User: The target is Protein FAM72, and the binder is a nanobody, numbered sequentially along its chain.

Target sequence: MRPHFRSKVVCILNCLHCSSQVCKRGMKAILLADTNIELFSTDAPPFGVQLVYDDYLTRNCQCRIRDVACLGCGNVIGYHVTQPCGPCMDACNNGHFWMFHVTEVNSHERPSGQGKLLLLKS

Starting nanobody: QVQLVESGGGLVQAEGSLRLSCLVSGDDFDYANLGWYRQAPGKQREFVARISSSGSTDYADSVRGRFTISKDNSKKTLYLQMGSLQPEDTAVYYCRLLGIGLYWGQGTQVTVSS

Predicted structure:
Amino acid sequence: MRPHFRSKVVCILNCLHCSSQVCKRGMKAILLADTNIELFSTDAPPFGVQLVYDDYLTRNCQCRIRDVACLGCGNVIGYHVTQPCGPCMDACNNGHFWMFHVTEVNSHERPSGQGKLLLLKS
Amino acid sequence: QVQLVESGGGLVQAEGSLRLSCLVSGDDFDYANLGWYRQAPGKQREFVARISSSGSTDYADSVRGRFTISKDNSKKTLYLQMGSLQPEDTAVYYCRLLGIGLYWGQGTQVTVSS
Repeated sequence: MRPHFRSKVVCILNCLHCSSQVCKRGMKAILLADTNIELFSTDAPPFGVQLVYDDYLTRNCQCRIRDVACLGCGNVIGYHVTQPCGPCMDACNNGHFWMFHVTEVNSHERPSGQGKLLLLKS
Repeated sequence: QVQLVESGGGLVQAEGSLRLSCLVSGDDFDYANLGWYRQAPGKQREFVARISSSGSTDYADSVRGRFTISKDNSKKTLYLQMGSLQPEDTAVYYCRLLGIGLYWGQGTQVTVSS
């Protein structure tokens, strides 16, 4: 049985709606609560977005999230986990609490200095 | 699984009115932020209106005062009441559910003739 390792490929993300760059360090992820939902995640606040509206509870757990909108056009393209619940905090998400839906962004693999997977933890 | 089905589009004269409906199947309606978007031919899809799970509303400047978003939790239905329609409002209108999943409807055509 081989382990499932998340690829360490880092992508630049652009808004699908207006092409503005919204994230420089997106990593592909799958939501465990619904494996049909594919995301790009990142561990630091992305530069090209804003949080909009109030936070609200998710159905899948007791996490609170806020919608993330593209600064260029205002379309909601993802979400930020503002308060992870106990189980999600224990799972840690590898510190990734900023999410972009794959259907709302275009992705391009970020060139590394060697074409290798980037290590994102310091 | 969540599905969104829009209805109520059609052809209308300028200054007329239409009400769009979006039926949301699945259990996410009560917890979700919901919205309407539109896409005119050759243009980018743009925000029109949204309503939060708590009932707070927001509108694009181009429709503020003319359009009203609302919902009926018992019918799991999102509405867009469109008034004072102009030819520039001609577009395919999409219902959207926001949250940890993002879902789009198939769209309904609204055509405003002069």

Reply: All structures and binding changes discussed here are computed predictions, not experimental observations.

User: What does A32G do in the binder's CDR1?

Reply: Predicted affinity increases, making this variant the current lead. Ala32 has no stable target contact, and Gly32 only grazes the target's Tyr56. That hardly explains the gain, though glycine may let the loop settle more comfortably.

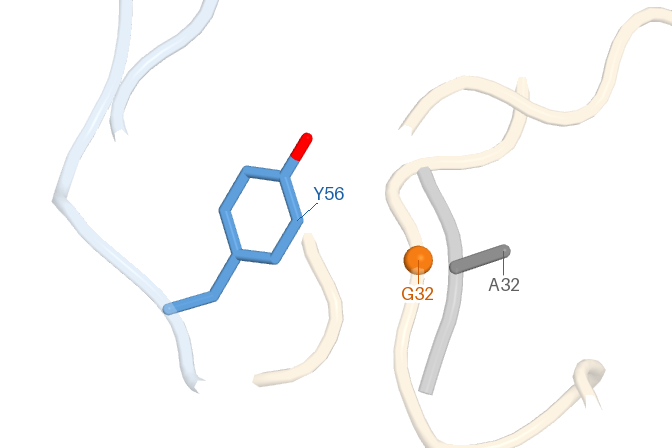
A32G near target Tyr56, with old side chains in gray, new ones in orange and target residues in blue. In every panel, a dashed line is a polar contact in that particular model; only those that persist from model to model count as bonds in the text.

User: What about Y31S in CDR1 with R96K and L98D in CDR3?

Reply: The variant is predicted to bind worse and is dropped. Tyr31 rests against target Thr58 and Arg59, whereas serine only brushes Arg59. Lys96 keeps arginine's hydrogen bond to the target's Val76 backbone but loses the salt bridge to Glu104. Asp98 still contacts Val76 but brings negative charge near target Asp67. Any of these could outweigh the contacts gained elsewhere.

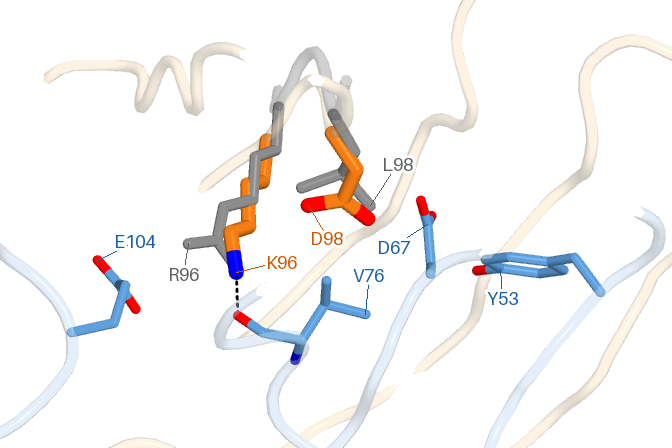
L98D and R96K with target Tyr53, Asp67, Val76 and Glu104.

User: And L98I on its own?

Reply: This is predicted to bind better and becomes the current lead. Both side chains sit against target Val76, so the contacts offer no clear explanation. Isoleucine branches closer to the backbone and may fit this hydrophobic spot more snugly.

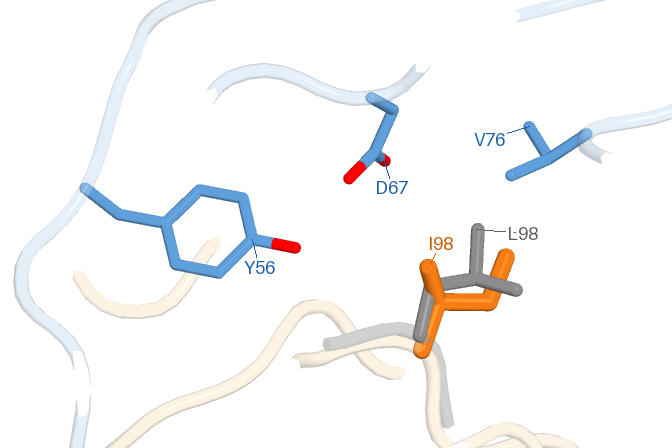
L98I with target Tyr56, Asp67 and Val76.

User: How does G99N fare, next door in CDR3?

Reply: Predicted affinity decreases, so Gly99 stays. Glycine lightly touches target Tyr56, Ile65, Tyr79 and His101, while asparagine keeps only the Tyr56 contact. A side chain here may push the loop away from the surface.

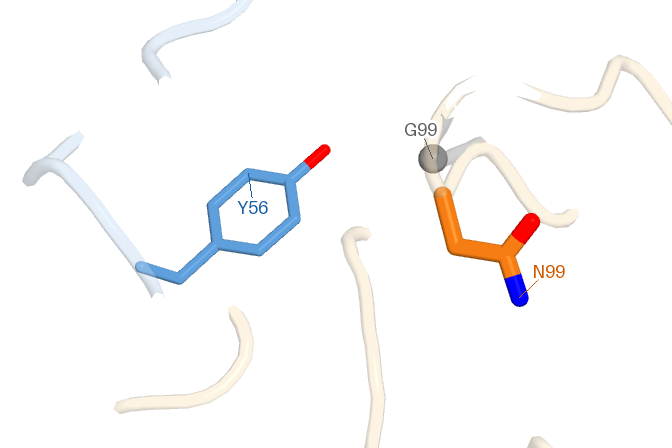
G99N beside target Tyr56.

User: What happens with G101H in the same loop?

Reply: It is predicted to bind worse and is set aside. Glycine skims the target's Ile37 and His101. The new histidine presses against Ile37, and binder Gly99 gains a backbone hydrogen bond to target His101. These gains don't explain the result; perhaps the bulky ring strains the loop.

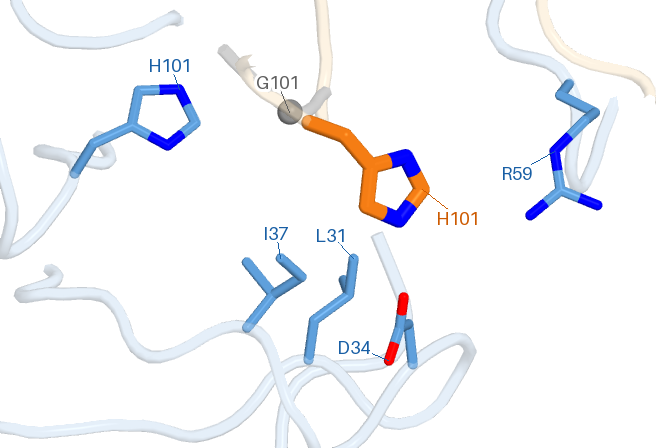
G101H with target Leu31, Asp34, Ile37, Arg59 and His101.

User: What does D28T do in CDR1?

Reply: Predicted affinity decreases sharply, so Asp28 is retained. Aspartate lies against target Arg59 and forms a salt bridge with it, while neutral threonine makes no lasting contact. A new backbone hydrogen bond from binder Ile98 to target Tyr56 does not compensate, suggesting that the charge pair matters greatly.

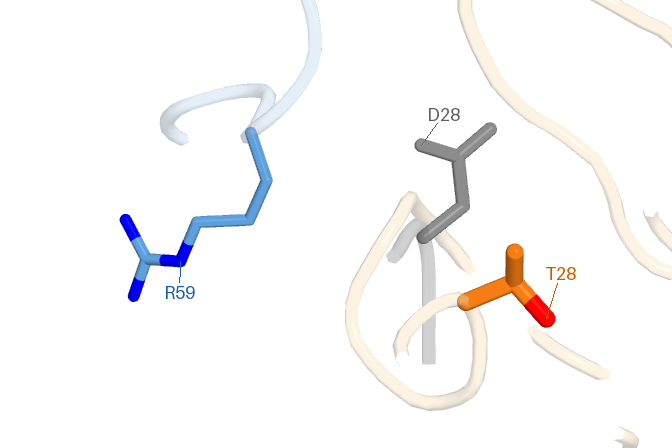
D28T near target Arg59.

User: And S56R in CDR2?

Reply: Predicted affinity is essentially unchanged, and the current lead stands. Serine has no consistent contact, whereas arginine forms a salt bridge with target Asp54. The cost of shedding water and restraining a long side chain may cancel that attraction.

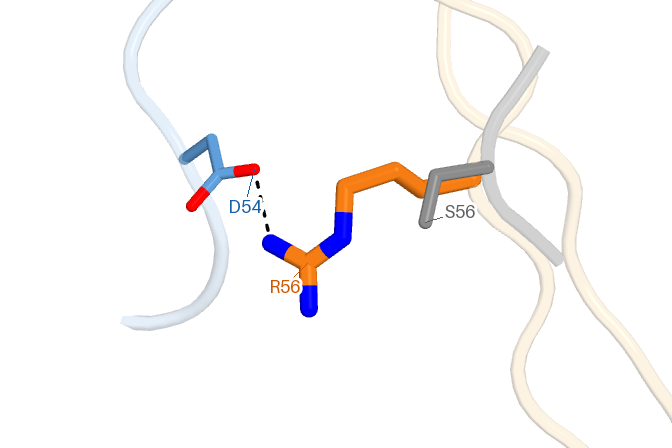
S56R with target Asp54.

User: What about D27Q and Y31E in CDR1, plus R50K in CDR2?

Reply: This variant is predicted to bind far worse and is discarded. In the current lead, Asp27 contacts target Arg59, Tyr31 covers Thr58 and Arg59, and Arg50 both lies against and hydrogen-bonds to target Tyr53. The variant cannot be placed reliably on the target, so its contacts are unknown and no single edit can be blamed.

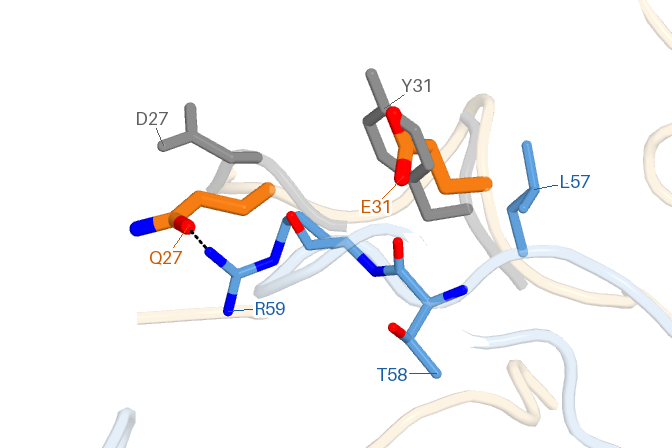
Y31E and D27Q with target Leu57, Thr58 and Arg59.

User: Suppose R50I is combined with L102I and Y103I in CDR3?

Reply: A large decrease in predicted affinity rules this set out. Ile50 still touches target Tyr53, but its hydrocarbon side chain cannot supply arginine's hydrogen bond. Ile102 keeps leucine's contacts with target His101 and Glu104, while Ile103 gives up tyrosine's faint ones with Asp34 and Ile37. Binder Ile98 also slips off target Val76. The edits' separate shares are unclear.

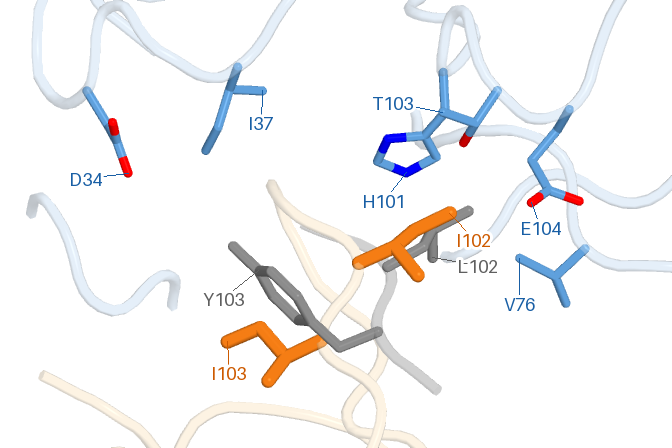
L102I and Y103I with target Asp34, Ile37, His101, Thr103 and Glu104.

User: What does Y103M do alone?

Reply: Predicted affinity decreases, so Tyr103 remains. Methionine loses the light contacts with target Asp34 and Ile37, as isoleucine does. Those contacts are marginal, so the aromatic ring may also help by supporting the base of CDR3.

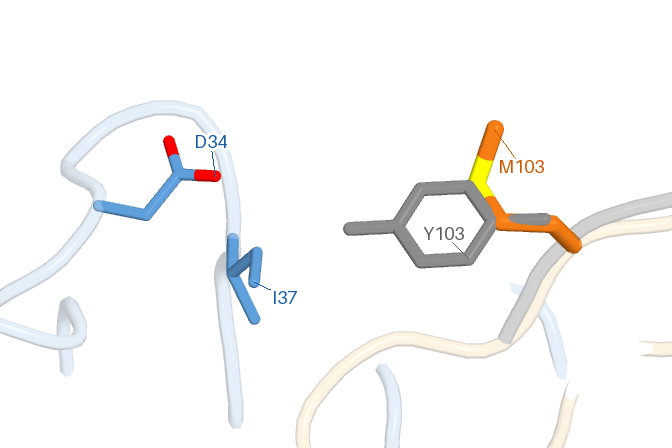
Y103M near target Asp34 and Ile37.

User: And Y31N in CDR1?

Reply: The variant is predicted to bind worse, and Tyr31 is kept. Asparagine holds on to target Arg59 but no longer reaches Thr58, although binder Ile100 picks up target Asn60. Tyrosine's broad ring probably covers this target loop better than a small polar side chain.

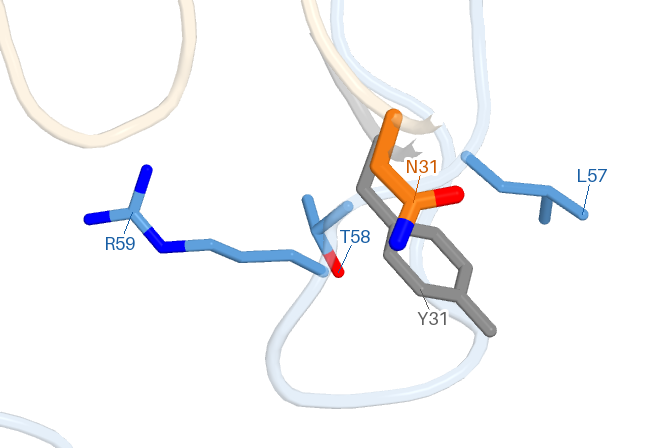
Y31N with target Leu57, Thr58 and Arg59.

User: How about S53P in CDR2 with I100V in CDR3?

Reply: Predicted affinity increases greatly, and this becomes the current lead. Ser53 only grazes target Tyr56, while proline packs against it, and binder Ile98 gains a backbone hydrogen bond to that tyrosine. Val100 keeps isoleucine's contacts with target Leu31, Thr58 and Tyr79. Proline's ring suits an aromatic partner and may stiffen CDR2, but neither edit is isolated here.

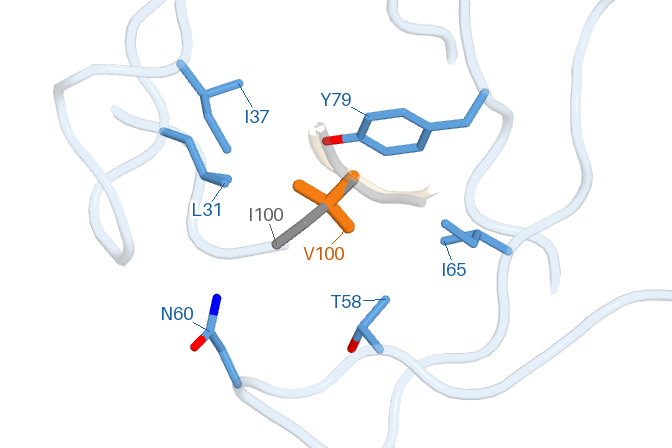
I100V with target Leu31, Ile37, Thr58, Ile65 and Tyr79.

User: What about N33T, S56D and L102V, one in each CDR?

Reply: Together they are predicted to bind better, and all enter the current lead. Thr33 preserves asparagine's hydrogen bond to target Asp67. Asp56 gains contact with target Tyr53, despite approaching the like-charged Asp54. Val102 keeps target His101 but lets go of Glu104.

Elsewhere, binder Tyr37 gains a hydrogen bond to target Asn75, and Arg50 to target Tyr53 and the Gly74 backbone, while Ile98 loses its bond to Tyr56. The benefit may come from this wider adjustment.

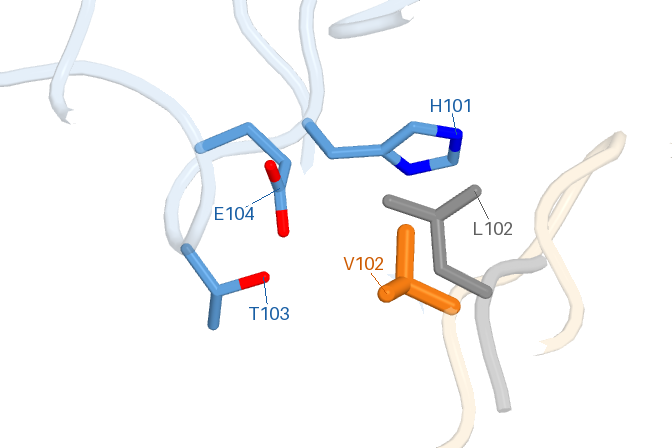
L102V with target His101, Thr103 and Glu104.

User: What happens with D56K and I98L?

Reply: This pair is predicted to bind much worse and is not adopted. Lys56 stays against target Tyr53 and turns the repulsion with Asp54 into a salt bridge. Leu98 retains target Val76 and His101 but loses Ile77. The earlier L98I result makes leucine a plausible contributor, though the size of the loss is not fully explained. As with S56R, pairing with Asp54 is no guarantee of a gain.

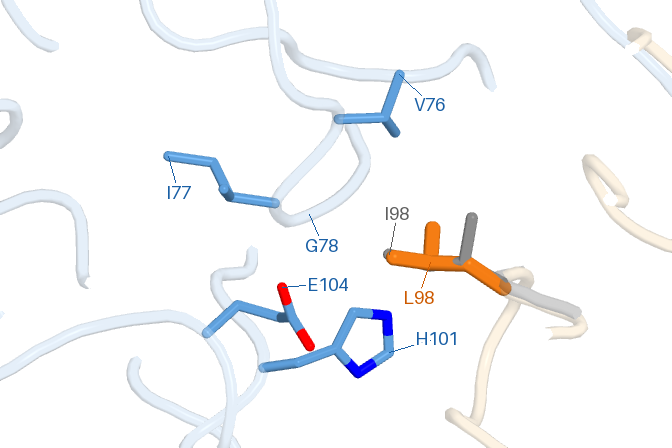
I98L with target Val76, Ile77, Gly78, His101 and Glu104.

User: And P53T with V100I and G101A?

Reply: Predicted affinity holds about steady, so the current lead stays. Thr53 sits against target Tyr56, as proline does. Ile100 keeps target Thr58 and Tyr79 and adds Leu31, which valine no longer contacts in the current lead. Ala101 makes firmer contact with target Ile37 than glycine does. The extra packing brings no evident net benefit.

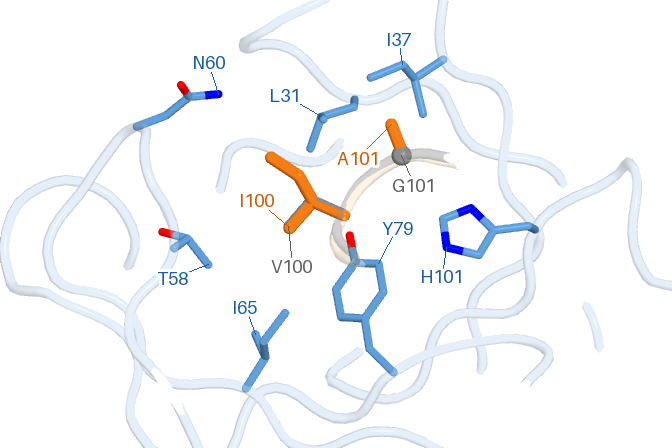
V100I and G101A with target Leu31, Ile37, Thr58, Tyr79 and His101.

User: What about V100I and G101A with Pro53 left in place?

Reply: Predicted affinity again stays about level, and neither edit is kept. Ile100 reaches target Leu31 and Ala101 meets Ile37 as before, while binder Asp27 gains a salt bridge to target Arg59. Since this variant differs from the previous one only at position 53, proline and threonine appear similarly suitable there.

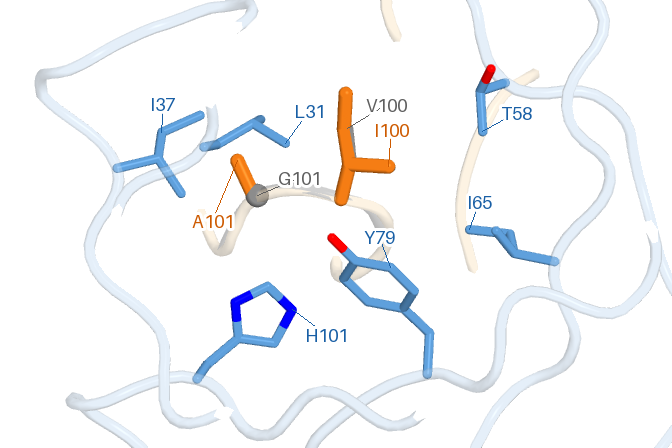
V100I and G101A with target Leu31, Ile37, Thr58, Ile65, Tyr79 and His101.

User: Which design is best overall?

Reply: The current lead, carrying A32G, N33T, S53P, S56D, L98I, I100V and L102V. It is predicted to bind far better than the starting nanobody, and its interface is modelled with confidence.

Final nanobody: QVQLVESGGGLVQAEGSLRLSCLVSGDDFDYGTLGWYRQAPGKQREFVARISPSGDTDYADSVRGRFTISKDNSKKTLYLQMGSLQPEDTAVYYCRLIGVGVYWGQGTQVTVSS

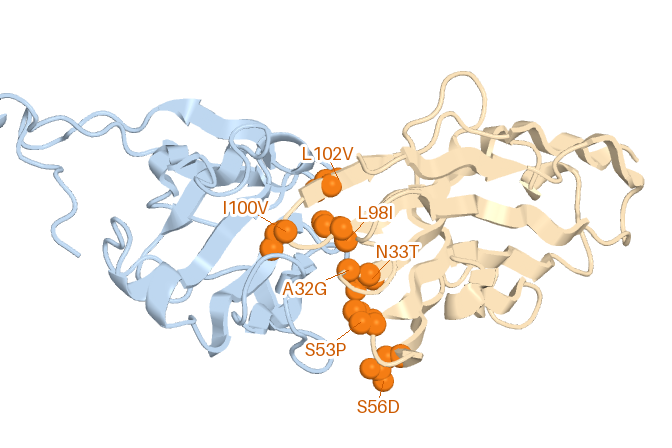
The final complex, with the target in pale blue, the binder in pale orange and side chains that differ from the start as orange spheres.

User: What does this target want from a binder?

Reply: In CDR1, the predictions favor acidic Asp28 opposite target Arg59, aromatic Tyr31 over target Leu57 to Arg59, and glycine at 32. Thr33 supplies a hydrogen bond to target Asp67.

In CDR2, they favor proline or threonine at 53 against target Tyr56, and Arg50 bonding to target Tyr53 and the Gly74 backbone, though Arg50 is never changed alone.

In CDR3, the favored pattern is compact and hydrophobic: Ile98 against target Val76, Ile77 and His101, then Gly99, valine or isoleucine at 100 against target Thr58 and Tyr79, and glycine or alanine at 101. Tyr103 is worth keeping. Arg96 links the target's Val76 backbone and Glu104, although its contribution is not isolated.

The predictions argue against removing the charge at binder position 28, shrinking Tyr31, or adding bulky polar side chains at 99 or 101. Negative charge at 98, near target Asp67, is also suspect, and a salt bridge from 56 to target Asp54 shows no predicted advantage.